Minibinder designs against an FeS cluster biogenesis domain-containing protein

A cysteine, set between a leucine and a methionine on a β-strand, marks this site on the FeS cluster biogenesis domain-containing protein from Floccifex. All structures and binding changes described here are computational predictions, not observations.

Target sequence, possibly one domain of the protein: MQITDNAKAILEKMLKEENKNCLTFFTQGSGCHTRLCMDFIVVSDGNQINGLYVDMSEETSRMLEGIILDAKDGNLVIQSTNSNCSGCSNCSSCDGGCA

Starting minibinder: QEIPVTVTLPPGSTYRLESVRYNKAEDKNSPYNLIEFKYIIYDKNGKKKIRYKFLFIPISEEEEEVEVEVEEEGNKLIFRFRFRRLQ

Backbone model:
């Protein structure tokens, strides 16, 4: 997972408003309706991304692989490091048995 | 599709929903859009505390418009999202 300087600036302001210092990532729900969430907490130490404390399980960390937390026009947005379109410009669709 | 967010209020507190932002990814390779909740909790003394919550919404063939409903259940707020087709 990556956090851009643009996102860091926004997150730092939000963290300060809540008097928090860490991003926590977690899932809610079960089965096919599992939803990924982010919130703010306070920690004394831990892992950091771009100088921000982050808290997540190993499973959540795998879900966030290749994810970039970025910002555009003052809004947090999610980007991906996987630009798989360059190597898959003609990806095979499932043609078997379908019209 | 319903995507509830639950917030538990401390006893004697009230709330105000300040904003809900649906931040759409411009990059088609992104797996998520982001919903940002900003709300304010007023404690029993009227002291205000700003809070944020964020949801990662899988990008799908869902339409652009999002409606938000708030339901109170005891000391919990339940924020429900409905994606509505524009055409």
């Amino acid at each position: 997972m990556q956090i851009t300087d643009n996102a860091k600036a926004i997150l730092e302001k939000m963290l300060k408003e809540e008097n928090k210092n860490c991003l926590t990532f977690f899932t809610q729900g079960s089965g096919c309706h599992t939803r990924l969430c982010m919130d703010f907490i306070v920690v004394s130490d831990g892992n950091q991304i771009n100088g921000l404390y982050v808290d997540m399980s190993e499973e959540t960390s795998r879900m966030l692989e290749g994810i970039i937390l970025d910002a555009k026009d003052g809004n947090l947005v999610i980007q991906s490091t996987n630009s798989n379109c360059s190597g898959c410009s003609n990806c095979s669709s499932c043609d078997g048995g379908c019209a | 599709q319903e995507i509830p967010v639950t917030v538990t209020l401390p006893p004697g507190s009230t709330y105000r929903l300040e904003s809900v932002r649906y931040n759409k990814a411009e990059d088609k390779n992104s797996p998520y859009n982001l919903i940002e909740f900003k709300y304010i909790i007023y404690d029993k003394n009227g002291k205000k505390k700003i809070r944020y919550k964020f949801l990662f919404i899988p990008i799908s063939e869902e339409e652009e418009e999002v409606e938000v409903e708030v339901e109170e259940e005891g000391n919990k707020l339940i924020f429900r999202f409905r994606f509505r087709r524009l055409q």

That cysteine is the target's C37. The binder's fourth strand pairs alongside it, with F54 and F56 hydrogen-bonding backbone to backbone with target M38 and L36. Each design is built on and compared with the reference, the best design so far, initially the starting sequence. Replacements always refer to the binder.

Design 1. K24R is expected to leave affinity about the same. Lysine and arginine at this loop position both only graze target V77, and the positive charge is conserved. The reference stays.

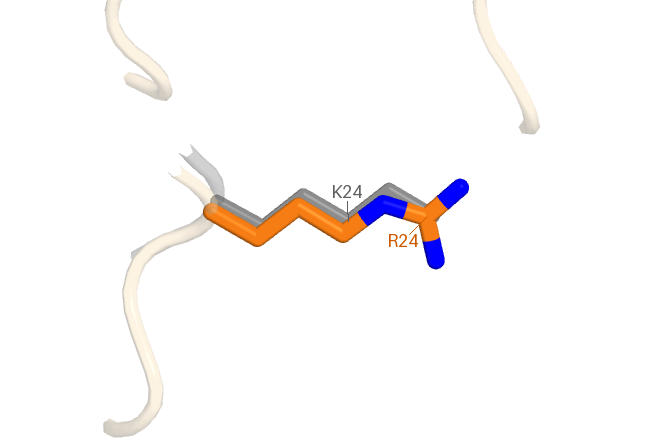
K24R, with no target residue near enough to draw; close-ups show old side chains in gray, new ones in orange and target residues in blue. In every panel, a dashed line is a polar contact in that particular model; the description keeps to bonds found in a majority of the models.

Design 2. For D27L/P31G, the predicted effect is neutral. In the binder loop, D27 brushes target Q79 and S80, and P31 rests on target I67. Neither new residue makes a steady contact, so the old ones seem dispensable here. The pair is not kept.

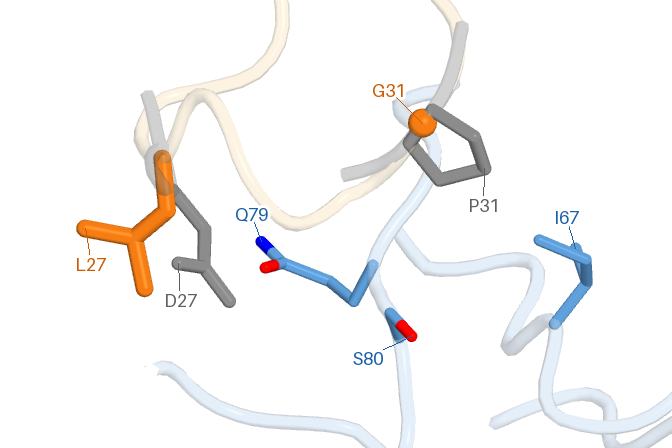
D27L/P31G with target I67, Q79 and S80.

Design 3. K48P/K49R brings no appreciable change in predicted affinity. Both positions lie on the fourth strand without steadily touching the target, before or after, which may explain why even proline is tolerated. Neither is retained.

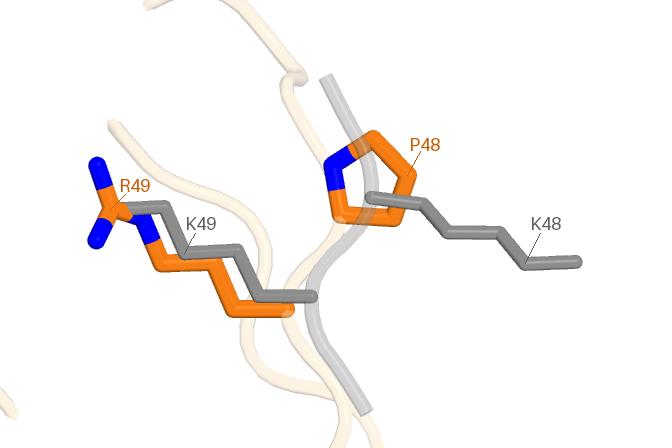
K48P/K49R, with no target residue close enough to be drawn.

Design 4. With S30A/N75D, expected affinity holds level. Alanine trades the loop serine's hydrogen bond to the target I78 backbone for packing on I78, and still touches target Q79. Binder D27 gains a hydrogen bond to the target S80 backbone while binder Y32 leaves I78, so gains and losses may cancel. Binder position 75 stays clear of the target. The reference stands.

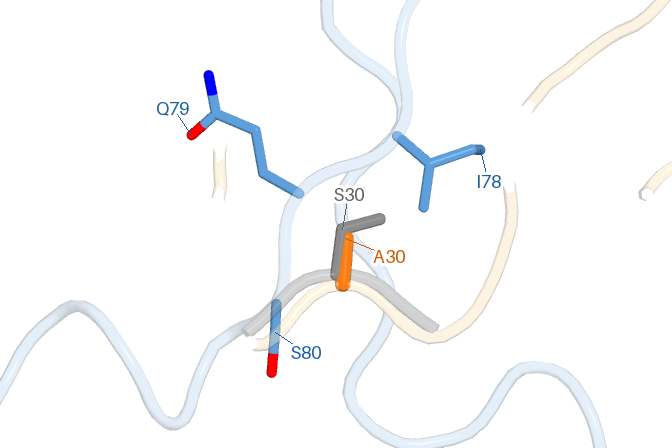
S30A beside target I78, Q79 and S80.

Design 5. R21I/F56R is expected to reduce affinity greatly, and the complex can no longer be modelled with confidence. In the reference, R21 on the second strand hydrogen-bonds to target N75, and F56 lies against target F25, L36, C37 and I78. A charge in that nonpolar patch is a plausible cause, though the replacements are not separated. Both are dropped.

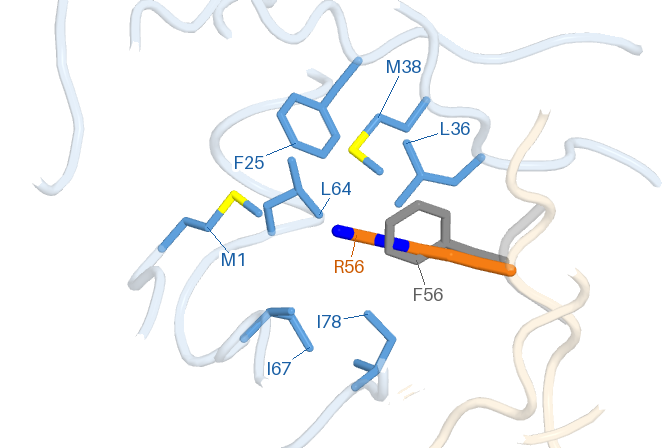
F56R laid onto the reference pose, among target residues including F25, L36, L64 and I78.

Design 6. The predicted effect of Y32E/E36L is negative. Y32, on the third strand, covers target L36, I67 and I78, whereas glutamate scarcely reaches L36 and I78. Binder position 36 only skims target M14 either way. Exchanging a ring for a charge on greasy surface is the likelier cause, and the pair is set aside.

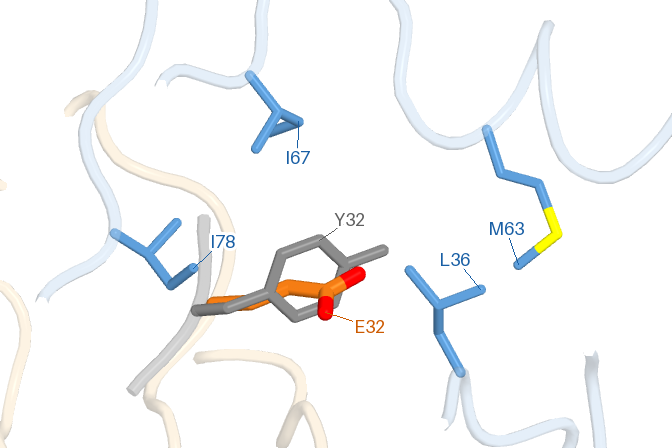
Y32E with target L36, M63, I67 and I78.

Design 7. E26L should make little difference to predicted affinity. The loop glutamate's salt bridge with target K72 gives way to leucine packing on K72 and target V77. Nonpolar contact may compensate for the ion pair. E26 remains.

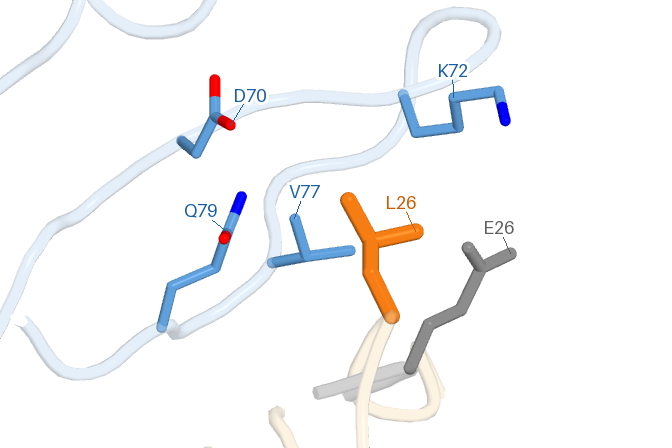
E26L near target D70, K72, V77 and Q79.

Design 8. E26R/E36M also has a neutral predicted effect. Arginine lies against target K72 and Q79 without the salt bridge, methionine at 36 hardly touches target M14, and binder L34 loses target I78. Since even charge reversal is tolerated, the bridge probably contributes little. Nothing is carried forward.

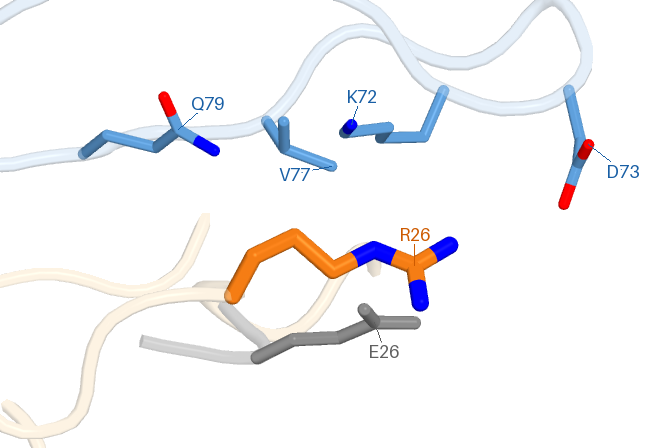
E26R near target K72, D73, V77 and Q79.

Design 9. F54L is expected to enhance affinity. Leucine keeps the backbone pairing and packing with target M38 but gives up the ring's contacts with target M14, F40 and L76. Elsewhere, binder L34 gains target V77 and binder E36 gains M14, while binder L55 leaves target R35. The smaller side chain may let its neighbors settle, although the contacts offer no clear explanation. This becomes the reference.

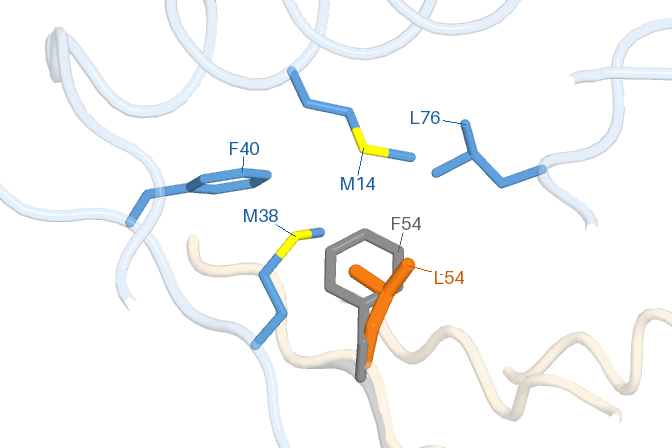
F54L among target M14, M38, F40 and L76.

Design 10. I3V is expected to reduce affinity. Isoleucine on the first strand packs on target R35; valine touches target H33 instead, and binder F81 takes up R35. The shorter side chain apparently lets this end of the interface shift unfavorably. I3 is retained.

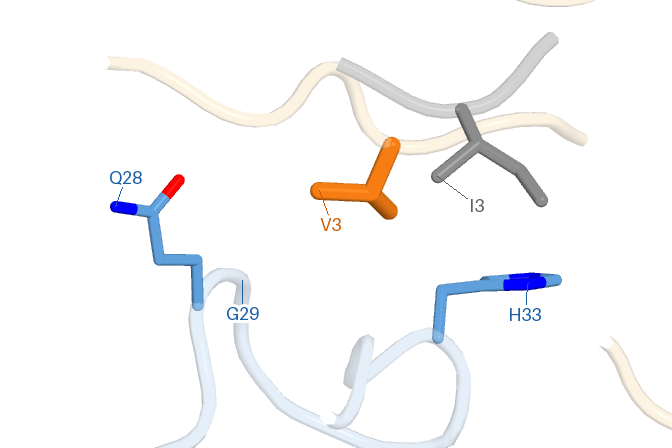
I3V with the old binder laid onto the new pose, near target Q28, G29 and H33.

Design 11. For S30A/Y52V, the predicted effect is positive. Valine on the fourth strand keeps the packing on target M14 and F40 and the backbone hydrogen bond to target E18, but sheds tyrosine's hydrogen bond to target E17 and its packing on both glutamates. A30 rearranges the loop contacts much as in design 4, where no gain was predicted. That hints at valine, a compact residue well suited to strands, without isolating it. Both enter the reference.

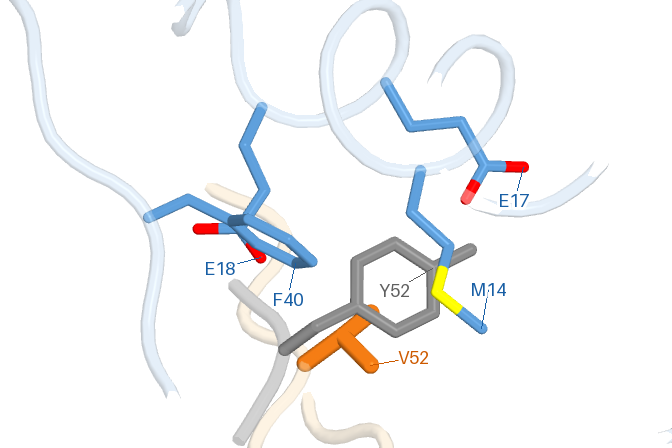
Y52V with target M14, E17, E18 and F40.

Design 12. N29Q leaves expected affinity essentially unchanged. The longer amide still touches target S83 but loses the hydrogen bond to its backbone, suggesting that this loop-to-loop bond matters little. N29 stays.

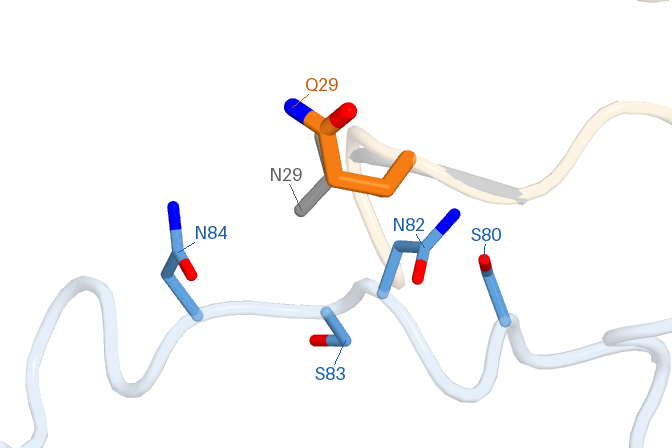
N29Q beside target S80, N82, S83 and N84.

Design 13. N29Y/A30W has a strongly negative predicted effect, and no reliable binding arrangement emerges. In the reference, N29 meets target S83 and A30 sits against target I78 and Q79. Large rings may not fit where the loop runs this close, but either replacement could be responsible. Both are discarded.

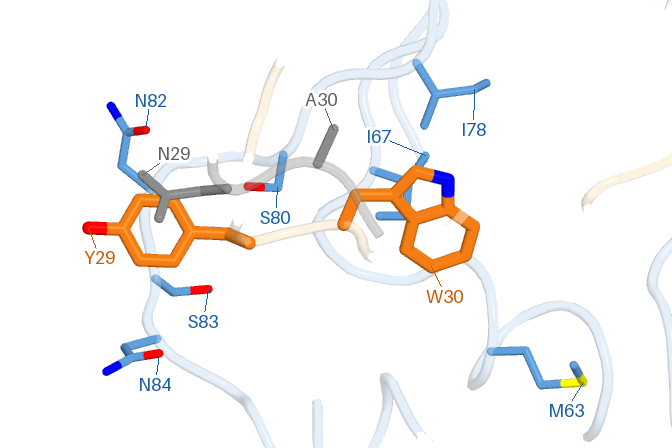
N29Y/A30W with target residues including I67, I78, N82 and S83.

Design 14. R21K/V52Y is expected to reduce affinity. Lysine preserves the hydrogen bond to target N75, and tyrosine recovers its contacts with target E17 and E18. Those added contacts do not explain a loss, but the result agrees with design 11 in suggesting valine at 52; a cost from lysine is not excluded. The reference holds.

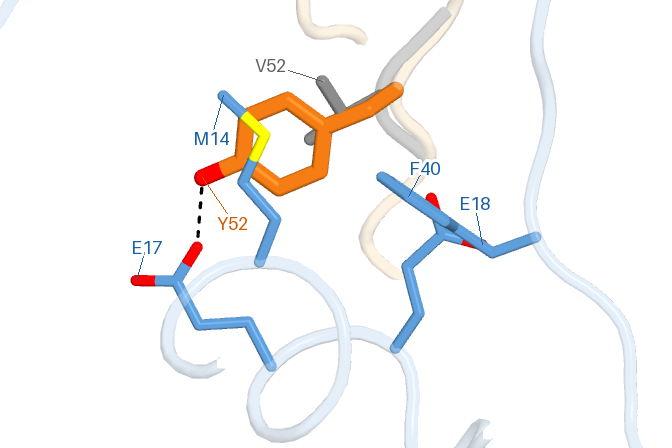
V52Y with target M14, E17, E18 and F40.

Design 15. With L54R, predicted affinity falls sharply. Arginine keeps the pairing and packing with target M38 and reaches target F40 in place of L76. Binder L34 loses target V77, binder V52 loses target M14, and a salt bridge from binder K38 to target E17 disappears. This hydrophobic pocket probably cannot accommodate a charge, and the replacement is rejected.

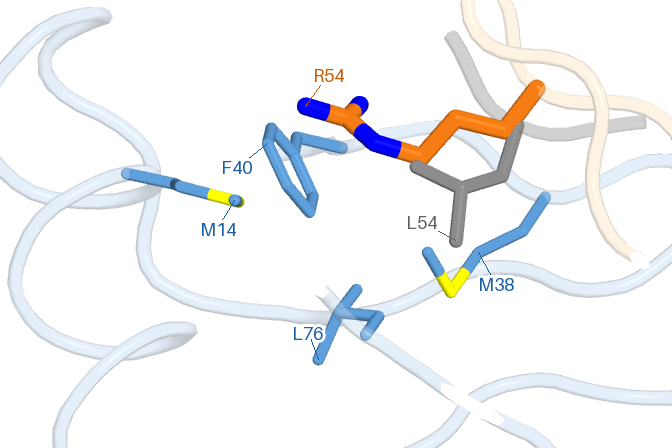
L54R among target M14, M38, F40 and L76.

Design 16. F56A is expected to reduce affinity severely. Alanine still pairs with and touches target L36, but abandons target F25, C37, L64 and I78. With the backbone bond intact, the loss points to the ring's nonpolar packing, consistent with design 5. F56 stays.

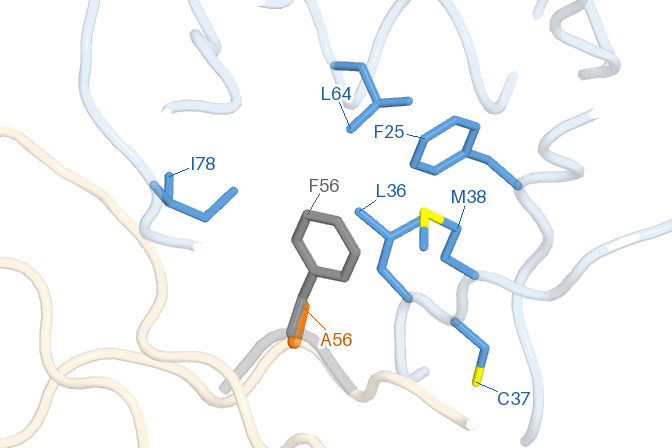
F56A with target F25, L36, C37, M38, L64 and I78.

Design 17. The predicted effect of R21H is negligible. Histidine loses the hydrogen bond to target N75 and finds no steady substitute. That bond thus seems optional, which shifts suspicion toward the partner replacements in designs 5 and 14. R21 is kept.

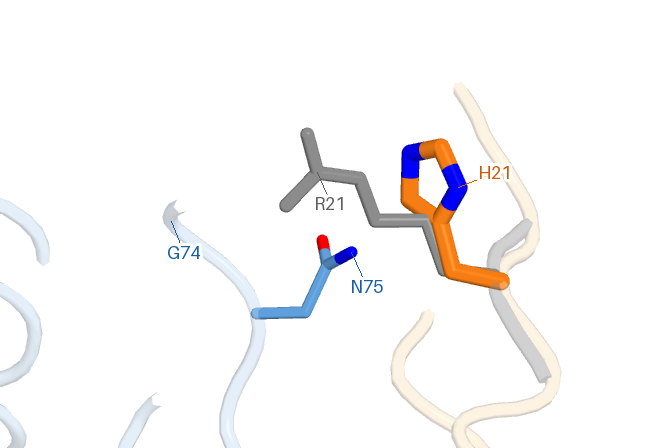
R21H near target G74 and N75.

Design 18. L54F is expected to enhance affinity. The ring adds target M14 and F40 to leucine's contacts with M38 and L76, while binder V52 leaves M14. This reverses design 9, but the binder now carries A30 and V52. Plausibly, phenylalanine competes for space with Y52 yet fills the pocket well beside valine. The replacement is carried forward.

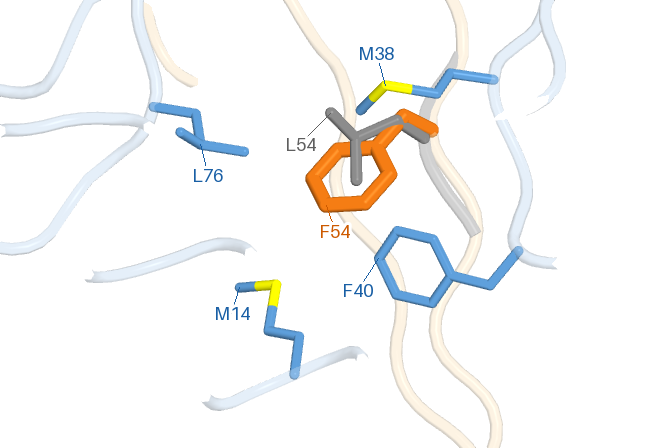
L54F among target M14, M38, F40 and L76.

Design 18 is the best overall. It differs from the start only by S30A/Y52V, yet its predicted affinity is far higher and its interface is modelled with confidence.

Final sequence: QEIPVTVTLPPGSTYRLESVRYNKAEDKNAPYNLIEFKYIIYDKNGKKKIRVKFLFIPISEEEEEVEVEVEEEGNKLIFRFRFRRLQ

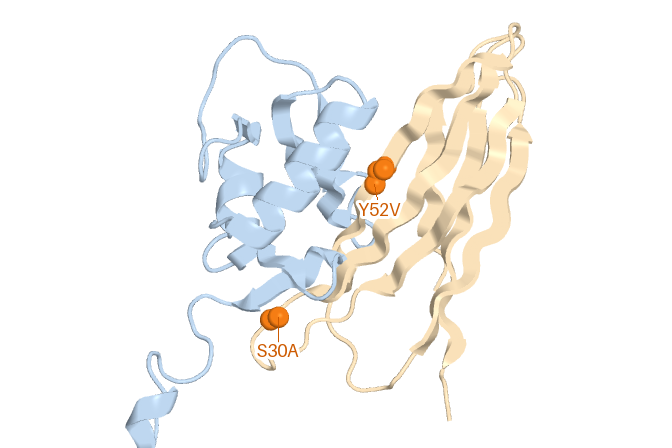
The final complex, with the target pale blue, the binder pale orange and side chains that differ from the start as orange spheres.

The predictions favor a binder strand that pairs with target L36 and M38 and fills the hydrophobic surface beside them. Binder position 56 wants a large nonpolar side chain, here phenylalanine, against target F25, L36, C37, L64 and I78. Position 54 wants a hydrophobic one toward target M14, M38, F40 and L76, chosen together with 52: leucine is preferred in the Y52 background, and phenylalanine in the better V52 background. Isoleucine is favored over valine at binder 3, by target R35, and probably tyrosine at 32, over target L36 and I67, with a small residue at 30.

The polar contacts of binder positions 21, 26 and 29 are predicted to be negotiable. The changes to avoid are arginine at 54, truncation at 56 and, on the evidence of paired replacements only, charge at 32 or 56 and bulky rings at 29 and 30 together.